# Shaping a nanobody interface on peptide deformylase

The target is bacterial peptide deformylase, the enzyme that removes the formyl group from newly made proteins, and the binder is a nanobody. All structures and mutational effects described here come from computation, and none has been measured in an experiment.

Target sequence: MSKILTIGNPVLRKKSQPVKKVDKYIEKLVEELKKTLIKSEIPAVGLSAPQIGEPLRVIIYRDNDKIHTLINPKIIKKEKKITFEEGCLSIPGIFGNVDRAGKIYVQALNLSGKPIEIVKEGIPAVIIQHEIDHLEGILFVDRIKDVKKLRVEEGYNIPEELLNRV

Starting nanobody: EVQLVESGGGLVQAGGSLRLSCAASGSISQFIGQRWYRQAPGKQRELVASIDYDGITDYVDSVKGRFTISRDNAENTLYLQMNSLKPEDTAVYYCWDERGVGAVSEYWGQGTQVTVSS

The two are predicted to dock like this:
Amino acid sequence: MSKILTIGNPVLRKKSQPVKKVDKYIEKLVEELKKTLIKSEIPAVGLSAPQIGEPLRVIIYRDNDKIHTLINPKIIKKEKKITFEEGCLSIPGIFGNVDRAGKIYVQALNLSGKPIEIVKEGIPAVIIQHEIDHLEGILFVDRIKDVKKLRVEEGYNIPEELLNRV
Amino acid sequence: EVQLVESGGGLVQAGGSLRLSCAASGSISQFIGQRWYRQAPGKQRELVASIDYDGITDYVDSVKGRFTISRDNAENTLYLQMNSLKPEDTAVYYCWDERGVGAVSEYWGQGTQVTVSS
Repeated sequence: MSKILTIGNPVLRKKSQPVKKVDKYIEKLVEELKKTLIKSEIPAVGLSAPQIGEPLRVIIYRDNDKIHTLINPKIIKKEKKITFEEGCLSIPGIFGNVDRAGKIYVQALNLSGKPIEIVKEGIPAVIIQHEIDHLEGILFVDRIKDVKKLRVEEGYNIPEELLNRV
Repeated sequence: EVQLVESGGGLVQAGGSLRLSCAASGSISQFIGQRWYRQAPGKQRELVASIDYDGITDYVDSVKGRFTISRDNAENTLYLQMNSLKPEDTAVYYCWDERGVGAVSEYWGQGTQVTVSS
């Protein structure tokens, strides 16, 4: 299980690099992502490699109690709109409503290194968009302009990064 | 935040039926999954039934065919229909709700007692 990086760590703001080959290193990275997601004290439904200090374009997400892997994911088409409350393991105790596409078409590689295309609607679409944002150095709070719209759980504070923005 | 309030528990003879309700505050469309758990005296809390956002249900083997999980979106209420009750079903029953994306929030009700007399 790896330590999850939190907001303020510059790795979370880097653009993640593409995976050139799905090799043993990538296989171990995916297993570490899965272990970290499953064992997290804070419950979660997705995780991206930059959140564990690996700026590579690898994400995992949970759909119907199964964990799926997307390598080099790229959204090629977006349809519909949905608003959903999001949180993030990298921003503990902070939640907020985010507008996302309600249906997405995604190209990626699977763990065998083969190209795949998937179409997702609703909650899985939201999860995948949230995780792909991490690959671009985007946190969900970037999509919420007004800090007053954030829900802050007891014992947590709005991170300084958010207080310093206009 | 979400608040969960269970009701419908009580004392019932073996072979009888009860319907548990869990009223949830907030929009039902924002949950990922909802579950019923139970905890008998001196035992660990165990999963009884689950329903996900797509309406797919699952049950522990000991209640299959006897219990039905369902929800009413208009009333924002989760149900557990319990038929053919056995003394072994005696427990405090808790509803559970999971919401969010990325990091998620879990919510627990305070529980409702179900007692099945032989």

Residues are numbered sequentially along each chain, without an antibody numbering scheme. In the starting model, the binder's CDR3 lies between two target loops, one carrying P43 and V45 and the other G87 and C88, and binder residues V101 to V104 form backbone hydrogen bonds with them. Nearby, binder E98 makes a salt bridge with target R62. From CDR1, I32 touches target V45, while Y53 of CDR2 hydrogen bonds to target D63 and rests against target I123 and P124.

Each mutant is compared with the baseline, the best design so far. Mutations always refer to the binder.

## Along CDR3

A103V+S105I leaves predicted affinity about the same. Valine extends the contacts of position 103 to target I42, L89 and F95, but the backbone hydrogen bond to target G87 disappears. Isoleucine lies against target E85 and F95, where serine had little contact. The added nonpolar surface may simply offset the lost hydrogen bonding, which includes the link from binder Y53 to target D63.

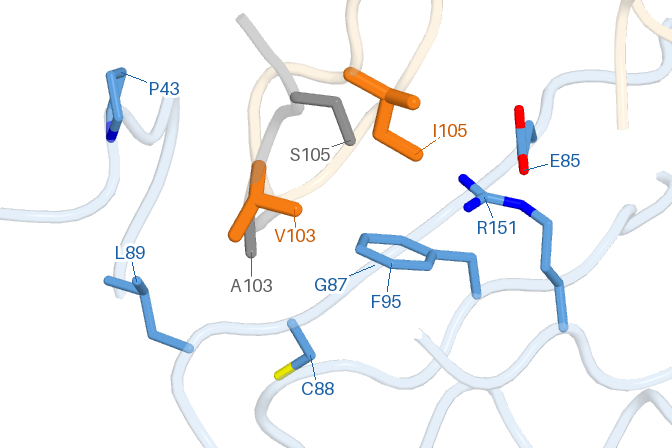
A103V+S105I near target G87, C88, L89 and F95, with old side chains gray, new ones orange and target residues blue. These views use one predicted model apiece and draw its polar contacts as dashes; a bond that most other predictions lack is treated as absent in the text.

Y107H is predicted to be neutral. The tyrosine only grazes target R151, whereas histidine hydrogen bonds to target E153. Elsewhere, binder Y53 loses its hold on target D63 and P124, so the new bond is part of an exchange with no evident net benefit.

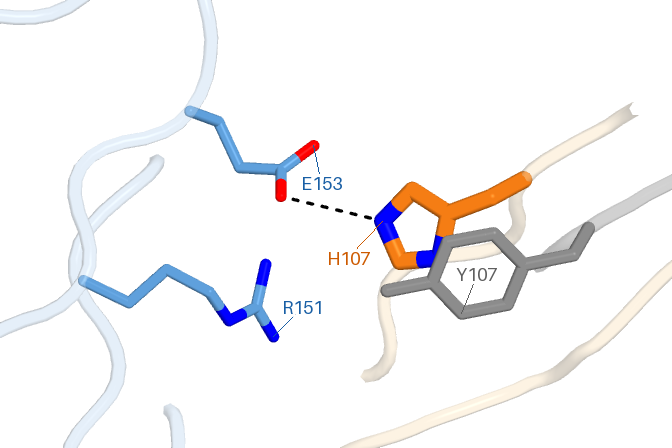
Y107H beside target R151 and E153.

With G100S, the modelled interface neither improves nor deteriorates. Glycine makes little contact, while serine hydrogen bonds to target E85 and touches F95. Binder Y53 again loses the same contacts. A small polar side chain seems to fit here, but the baseline stays unchanged.

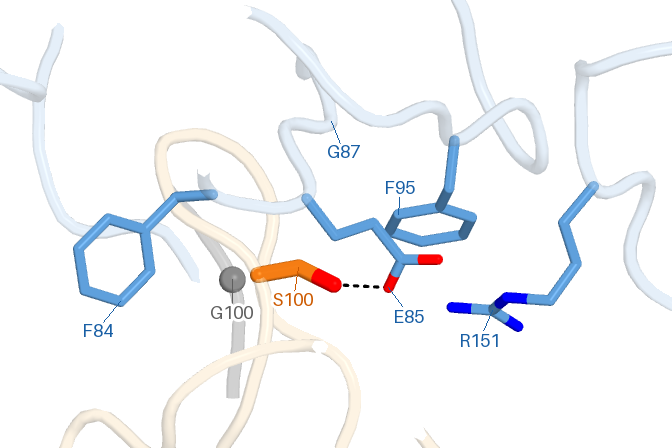
G100S with target F84, E85 and F95.

E98W is predicted to impair binding. Tryptophan lies against target P43, V45 and R62, but cannot keep the glutamate's salt bridge to that arginine. A new salt bridge between binder R35 and target D65 does not make up the difference. Beside R62, a well-placed negative charge appears more useful than a large ring.

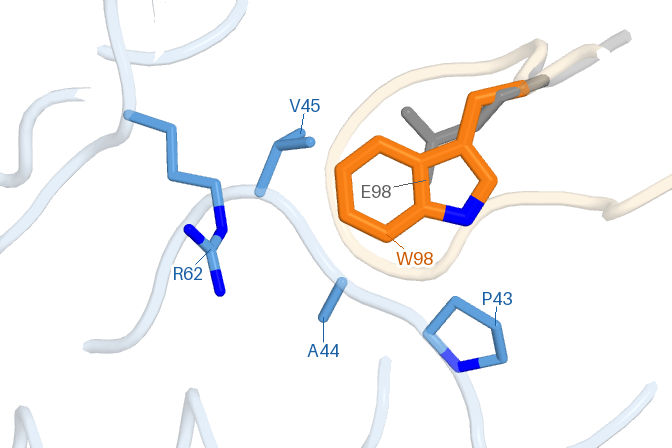
E98W next to target P43, V45 and R62.

## CDR1 and CDR2

Q30F brings a large predicted loss. The CDR1 glutamine only brushes target F84, E85 and N97, and the mutant cannot be placed on the target with confidence. A rigid aromatic ring might suit this partly polar edge poorly or disturb the loop, but such light original contacts do not explain the size of the effect.

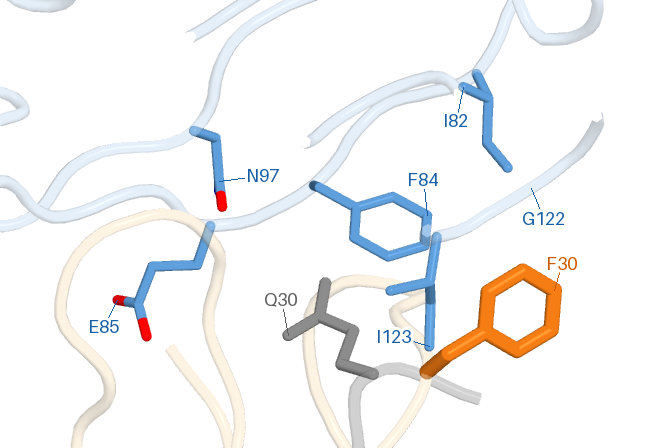
Q30F near target F84, E85 and N97.

Y53Q+S105G is predicted to destabilize the complex severely, and no reliable binding mode emerges. Glutamine can still form hydrogen bonds, but lacks the ring that covers target I123 and P124. Glycine removes a lightly engaged side chain from CDR3 and may make that loop more flexible. This mutant cannot separate the two effects.

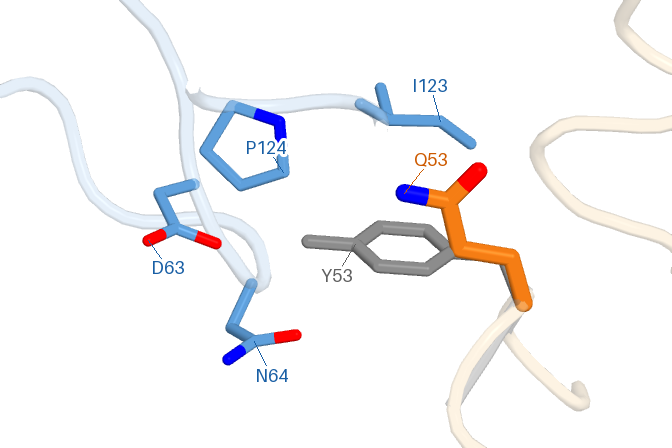
Y53Q, laid onto the earlier design's pose, with target D63, I123 and P124.

Predicted affinity decreases with I32V. Isoleucine reaches target V45, whereas valine, one carbon shorter, makes only glancing contact with target V45, R62 and I123. Both residues are hydrophobic and branched, so the likely difference is reach.

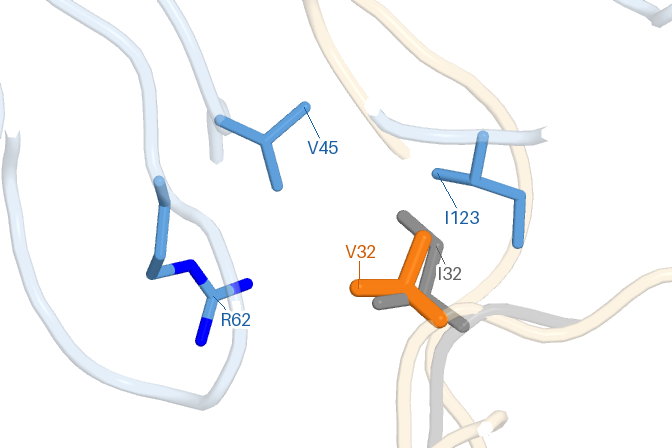
I32V among target V45, R62 and I123.

## The CDR3 anchors and neighbouring CDR2

E98D causes a steep drop in predicted affinity and leaves the nanobody's placement uncertain. Aspartate keeps the negative charge but holds it closer to the backbone, perhaps too far from target R62. Yet tryptophan, with no charge at all, does less harm. A lost salt bridge therefore cannot be the whole explanation, and the ability to reach the target at all may matter too.

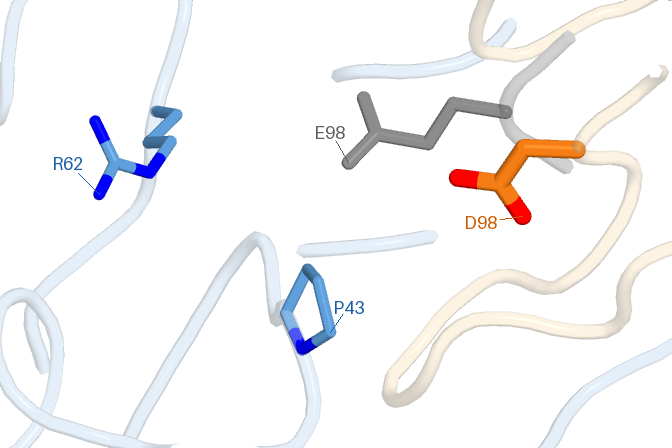
E98D with target P43 and R62.

A103P is predicted to impair binding greatly, with no convincing model of the complex. Alanine sits against target G87 and C88 and shares a backbone hydrogen bond with G87. Proline has no amide hydrogen and restricts backbone angles, so it probably distorts a stretch that pairs with the target through its main chain.

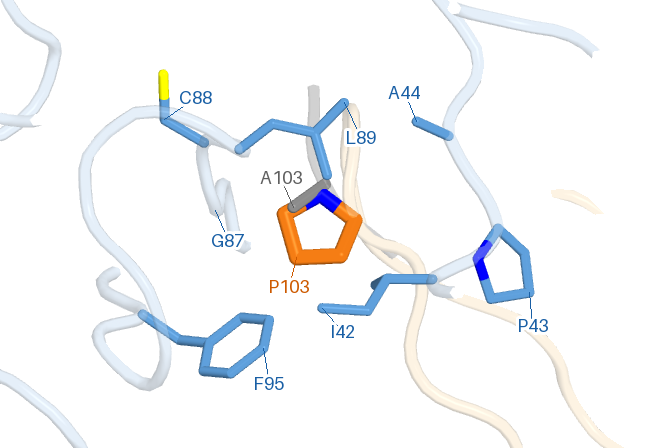
A103P between target P43 and the loop carrying G87, C88 and L89.

For E98H+G102F, the predicted loss is again large and the binding mode unresolved. Histidine gives up the negative charge facing target R62. Phenylalanine adds a bulky ring at a position whose backbone hydrogen bonds to target V45. Since other replacements of binder E98 are unfavorable on their own, the loss cannot be pinned on the phenylalanine.

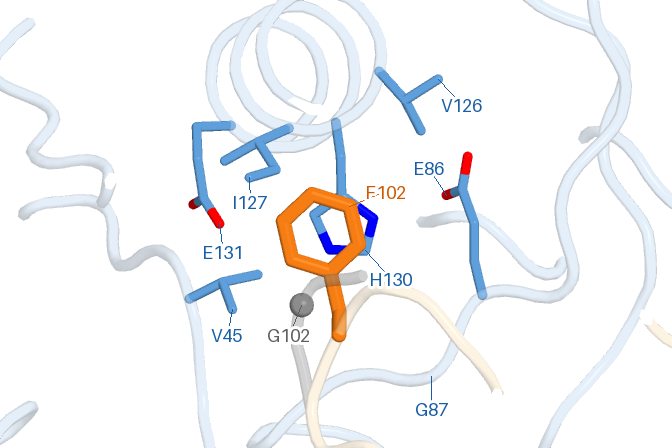
G102F near target V45, G87, H130 and E131.

Y53V is predicted to destabilize the complex sharply, leaving no dependable pose. Valine can neither hydrogen bond to target D63 through its side chain nor match the tyrosine's broad surface against I123 and P124. Earlier mutants lose the D63 bond at no net cost while keeping the tyrosine, which suggests that the ring matters more than that bond.

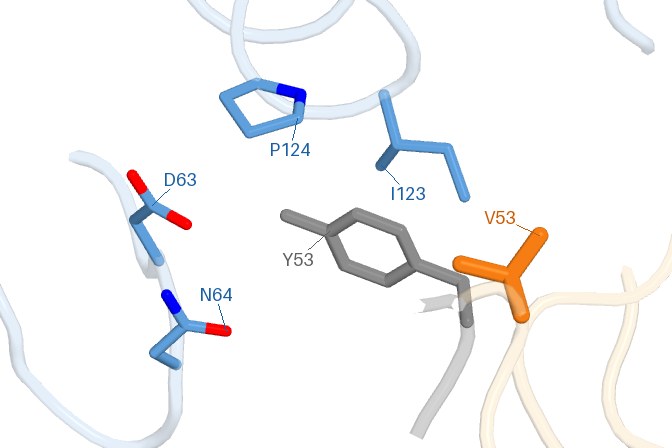
Y53V beside target D63, I123 and P124.

With V101T+A103Y, the modelled interface deteriorates drastically and no clear arrangement remains. Threonine brings a hydroxyl into the largely nonpolar patch where valine meets target F84, V126 and I127. Tyrosine adds considerable bulk where alanine sits close to target G87 and C88. Either mutation, or both, could be responsible.

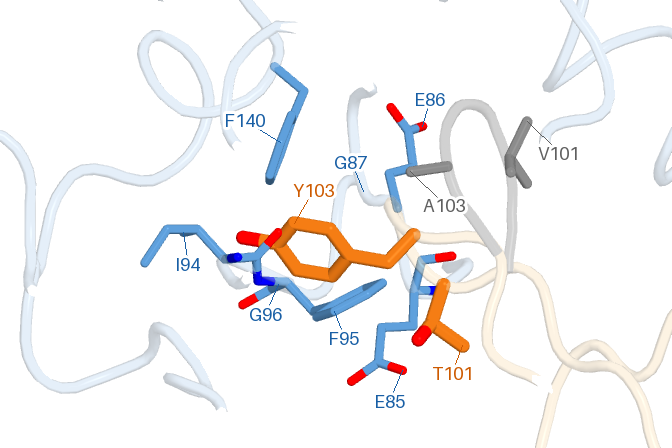
V101T+A103Y, laid onto the earlier design's pose, with target E85, E86, G87 and F95.

I56V has no appreciable effect on predicted affinity. This CDR2 isoleucine only skims target N64, and valine has no consistent target contact. Unlike the same shortening at binder position 32, this one has little to lose. The starting design remains the baseline.

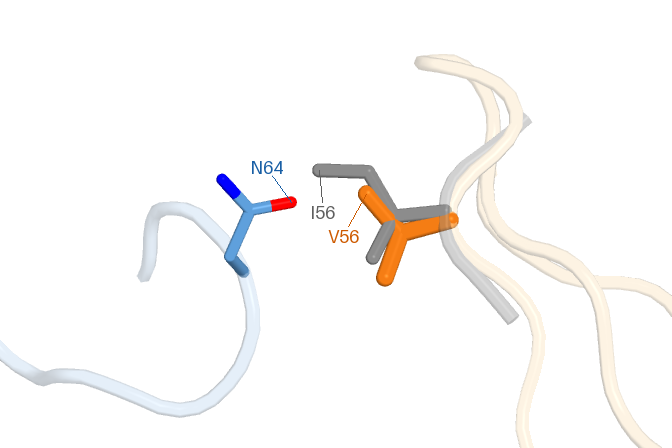
I56V near target N64.

## The cleft and its bordering loops

I56Q+V104L is predicted to improve binding and becomes the new baseline. Glutamine 56 makes no lasting contact with the target. Leucine keeps the valine's backbone hydrogen bond to target P43 and its contacts with P43 and V45. Around it the interface shifts: binder V101 gains target H130 but loses its backbone bond to E85, and binder I28 and S105 meet target T83 and F95, respectively. The longer leucine may seat CDR3 better, although neither mutation is tested alone. Both are carried forward.

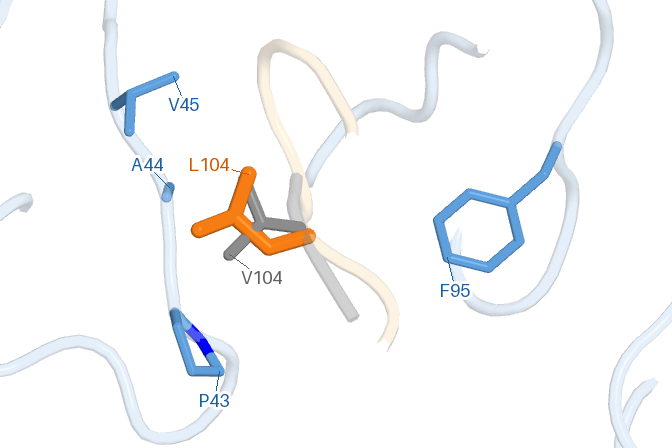
V104L with target P43, A44, V45 and F95.

Against this baseline, G102L+A103V decreases predicted affinity. Leucine keeps the backbone bond to target V45 and reaches I127 and H130, showing that there is room for a side chain at binder position 102. Valine at 103 again gains nonpolar contacts at the expense of the backbone bond to target G87, and binder Y53 loses target D63 and P124. The extra hydrophobic bulk may not repay these losses, but each mutation's share is unknown.

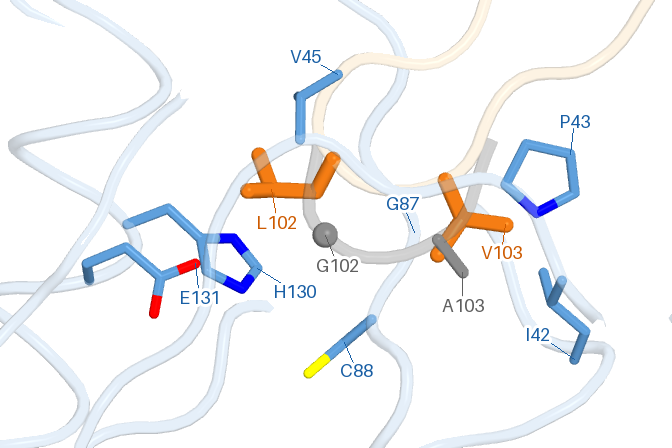
G102L+A103V among target V45, G87, C88, H130 and E131.

Y53M+L104M yields a large predicted loss, and the complex can no longer be modelled with confidence. Flexible methionines replace both the ring against target I123 and P124 and the branched side chain against target P43 and V45. The result matches the other mutants lacking binder Y53, so it says little about methionine at 104.

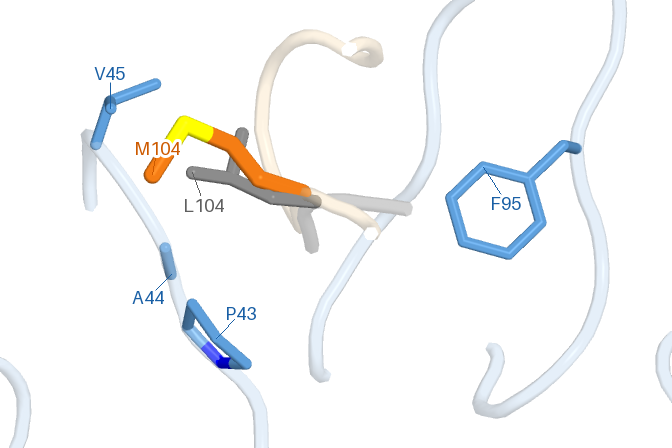
L104M beside target P43, A44 and V45.

G102Q increases predicted affinity. Glycine contributes a backbone hydrogen bond to target V45, which glutamine keeps while adding another to target G87. The new side chain extends among target G46, C88, L89 and H130, and hydrogen bonds to target Q51, E131 and the backbone of L89. An amide can both donate and accept hydrogen bonds, so it plausibly satisfies polar groups in this pocket that leucine or phenylalanine cannot. Although binder S105 loses a hydrogen bond to target R151, this mutant becomes the baseline.

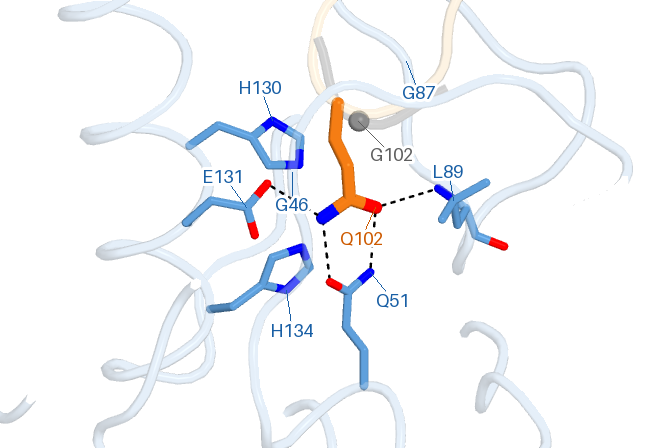
G102Q among target Q51, L89, H130 and E131.

R99N is predicted to weaken binding and is not kept. The CDR3 arginine has only marginal contact with target E85, while asparagine touches target F84. In CDR1, S27 gains a hydrogen bond to target N97 and I28 loses target T83. These changes do not clearly explain the result, though arginine may offer a loose electrostatic attraction to E85.

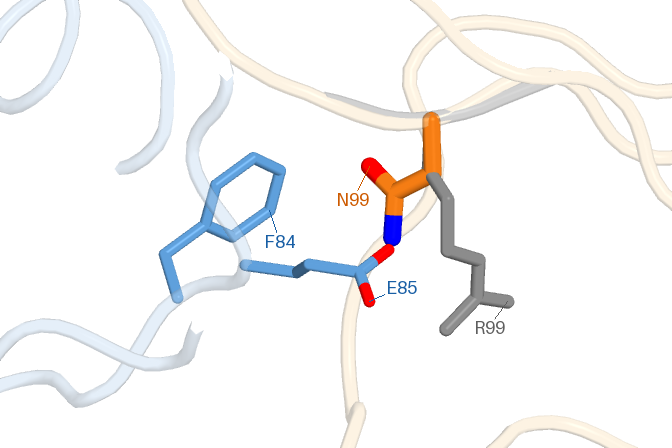
R99N near target F84 and E85.

## What this target wants

The best design carries I56Q+V104L+G102Q. It is a large predicted gain over the starting nanobody, with moderate confidence in the modelled interface.

Final nanobody: EVQLVESGGGLVQAGGSLRLSCAASGSISQFIGQRWYRQAPGKQRELVASIDYDGQTDYVDSVKGRFTISRDNAENTLYLQMNSLKPEDTAVYYCWDERGVQALSEYWGQGTQVTVSS

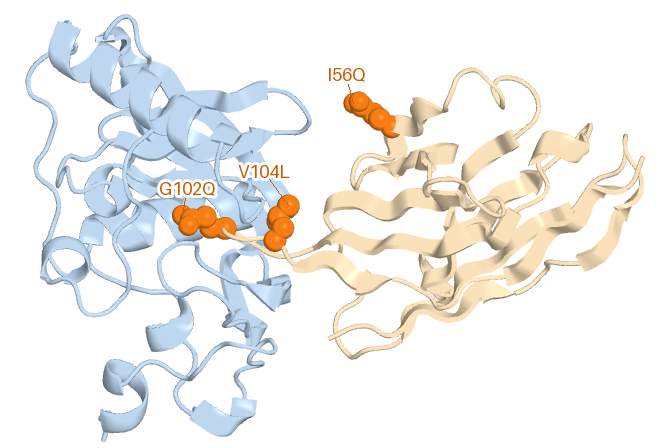
The final complex, with the target pale blue, the binder pale orange and side chains that differ from the start as orange spheres.

The predictions favor a CDR3 whose residues 101 to 104 pair through their backbone with target P43, V45 and G87. Within that stretch, the best model has a nonpolar valine at 101 against target F84, V126 and I127, a small alanine at 103, and leucine at 104 against target P43 to V45. The clearest single gain is glutamine at 102, long enough to enter the pocket and polar enough to engage target Q51 and E131.

Around this core, the predictions favor the binder's tyrosine at 53 over target I123 and P124, and the reach of isoleucine at 32. They also favor keeping Q30, E98 and R99, although the E98 salt bridge is not among the final model's contacts. Binder positions 56, 100 and 107 tolerate the modest substitutions tried.

The changes to avoid, on these predictions, are proline at 103, phenylalanine at 30, shorter side chains at 32 or 98, and loss of the ring at 53. Added hydrophobic bulk at 102 and 103 brings no predicted benefit in any combination tried. This cleft appears to reward side chains that match its polar groups while leaving the backbone pairing intact.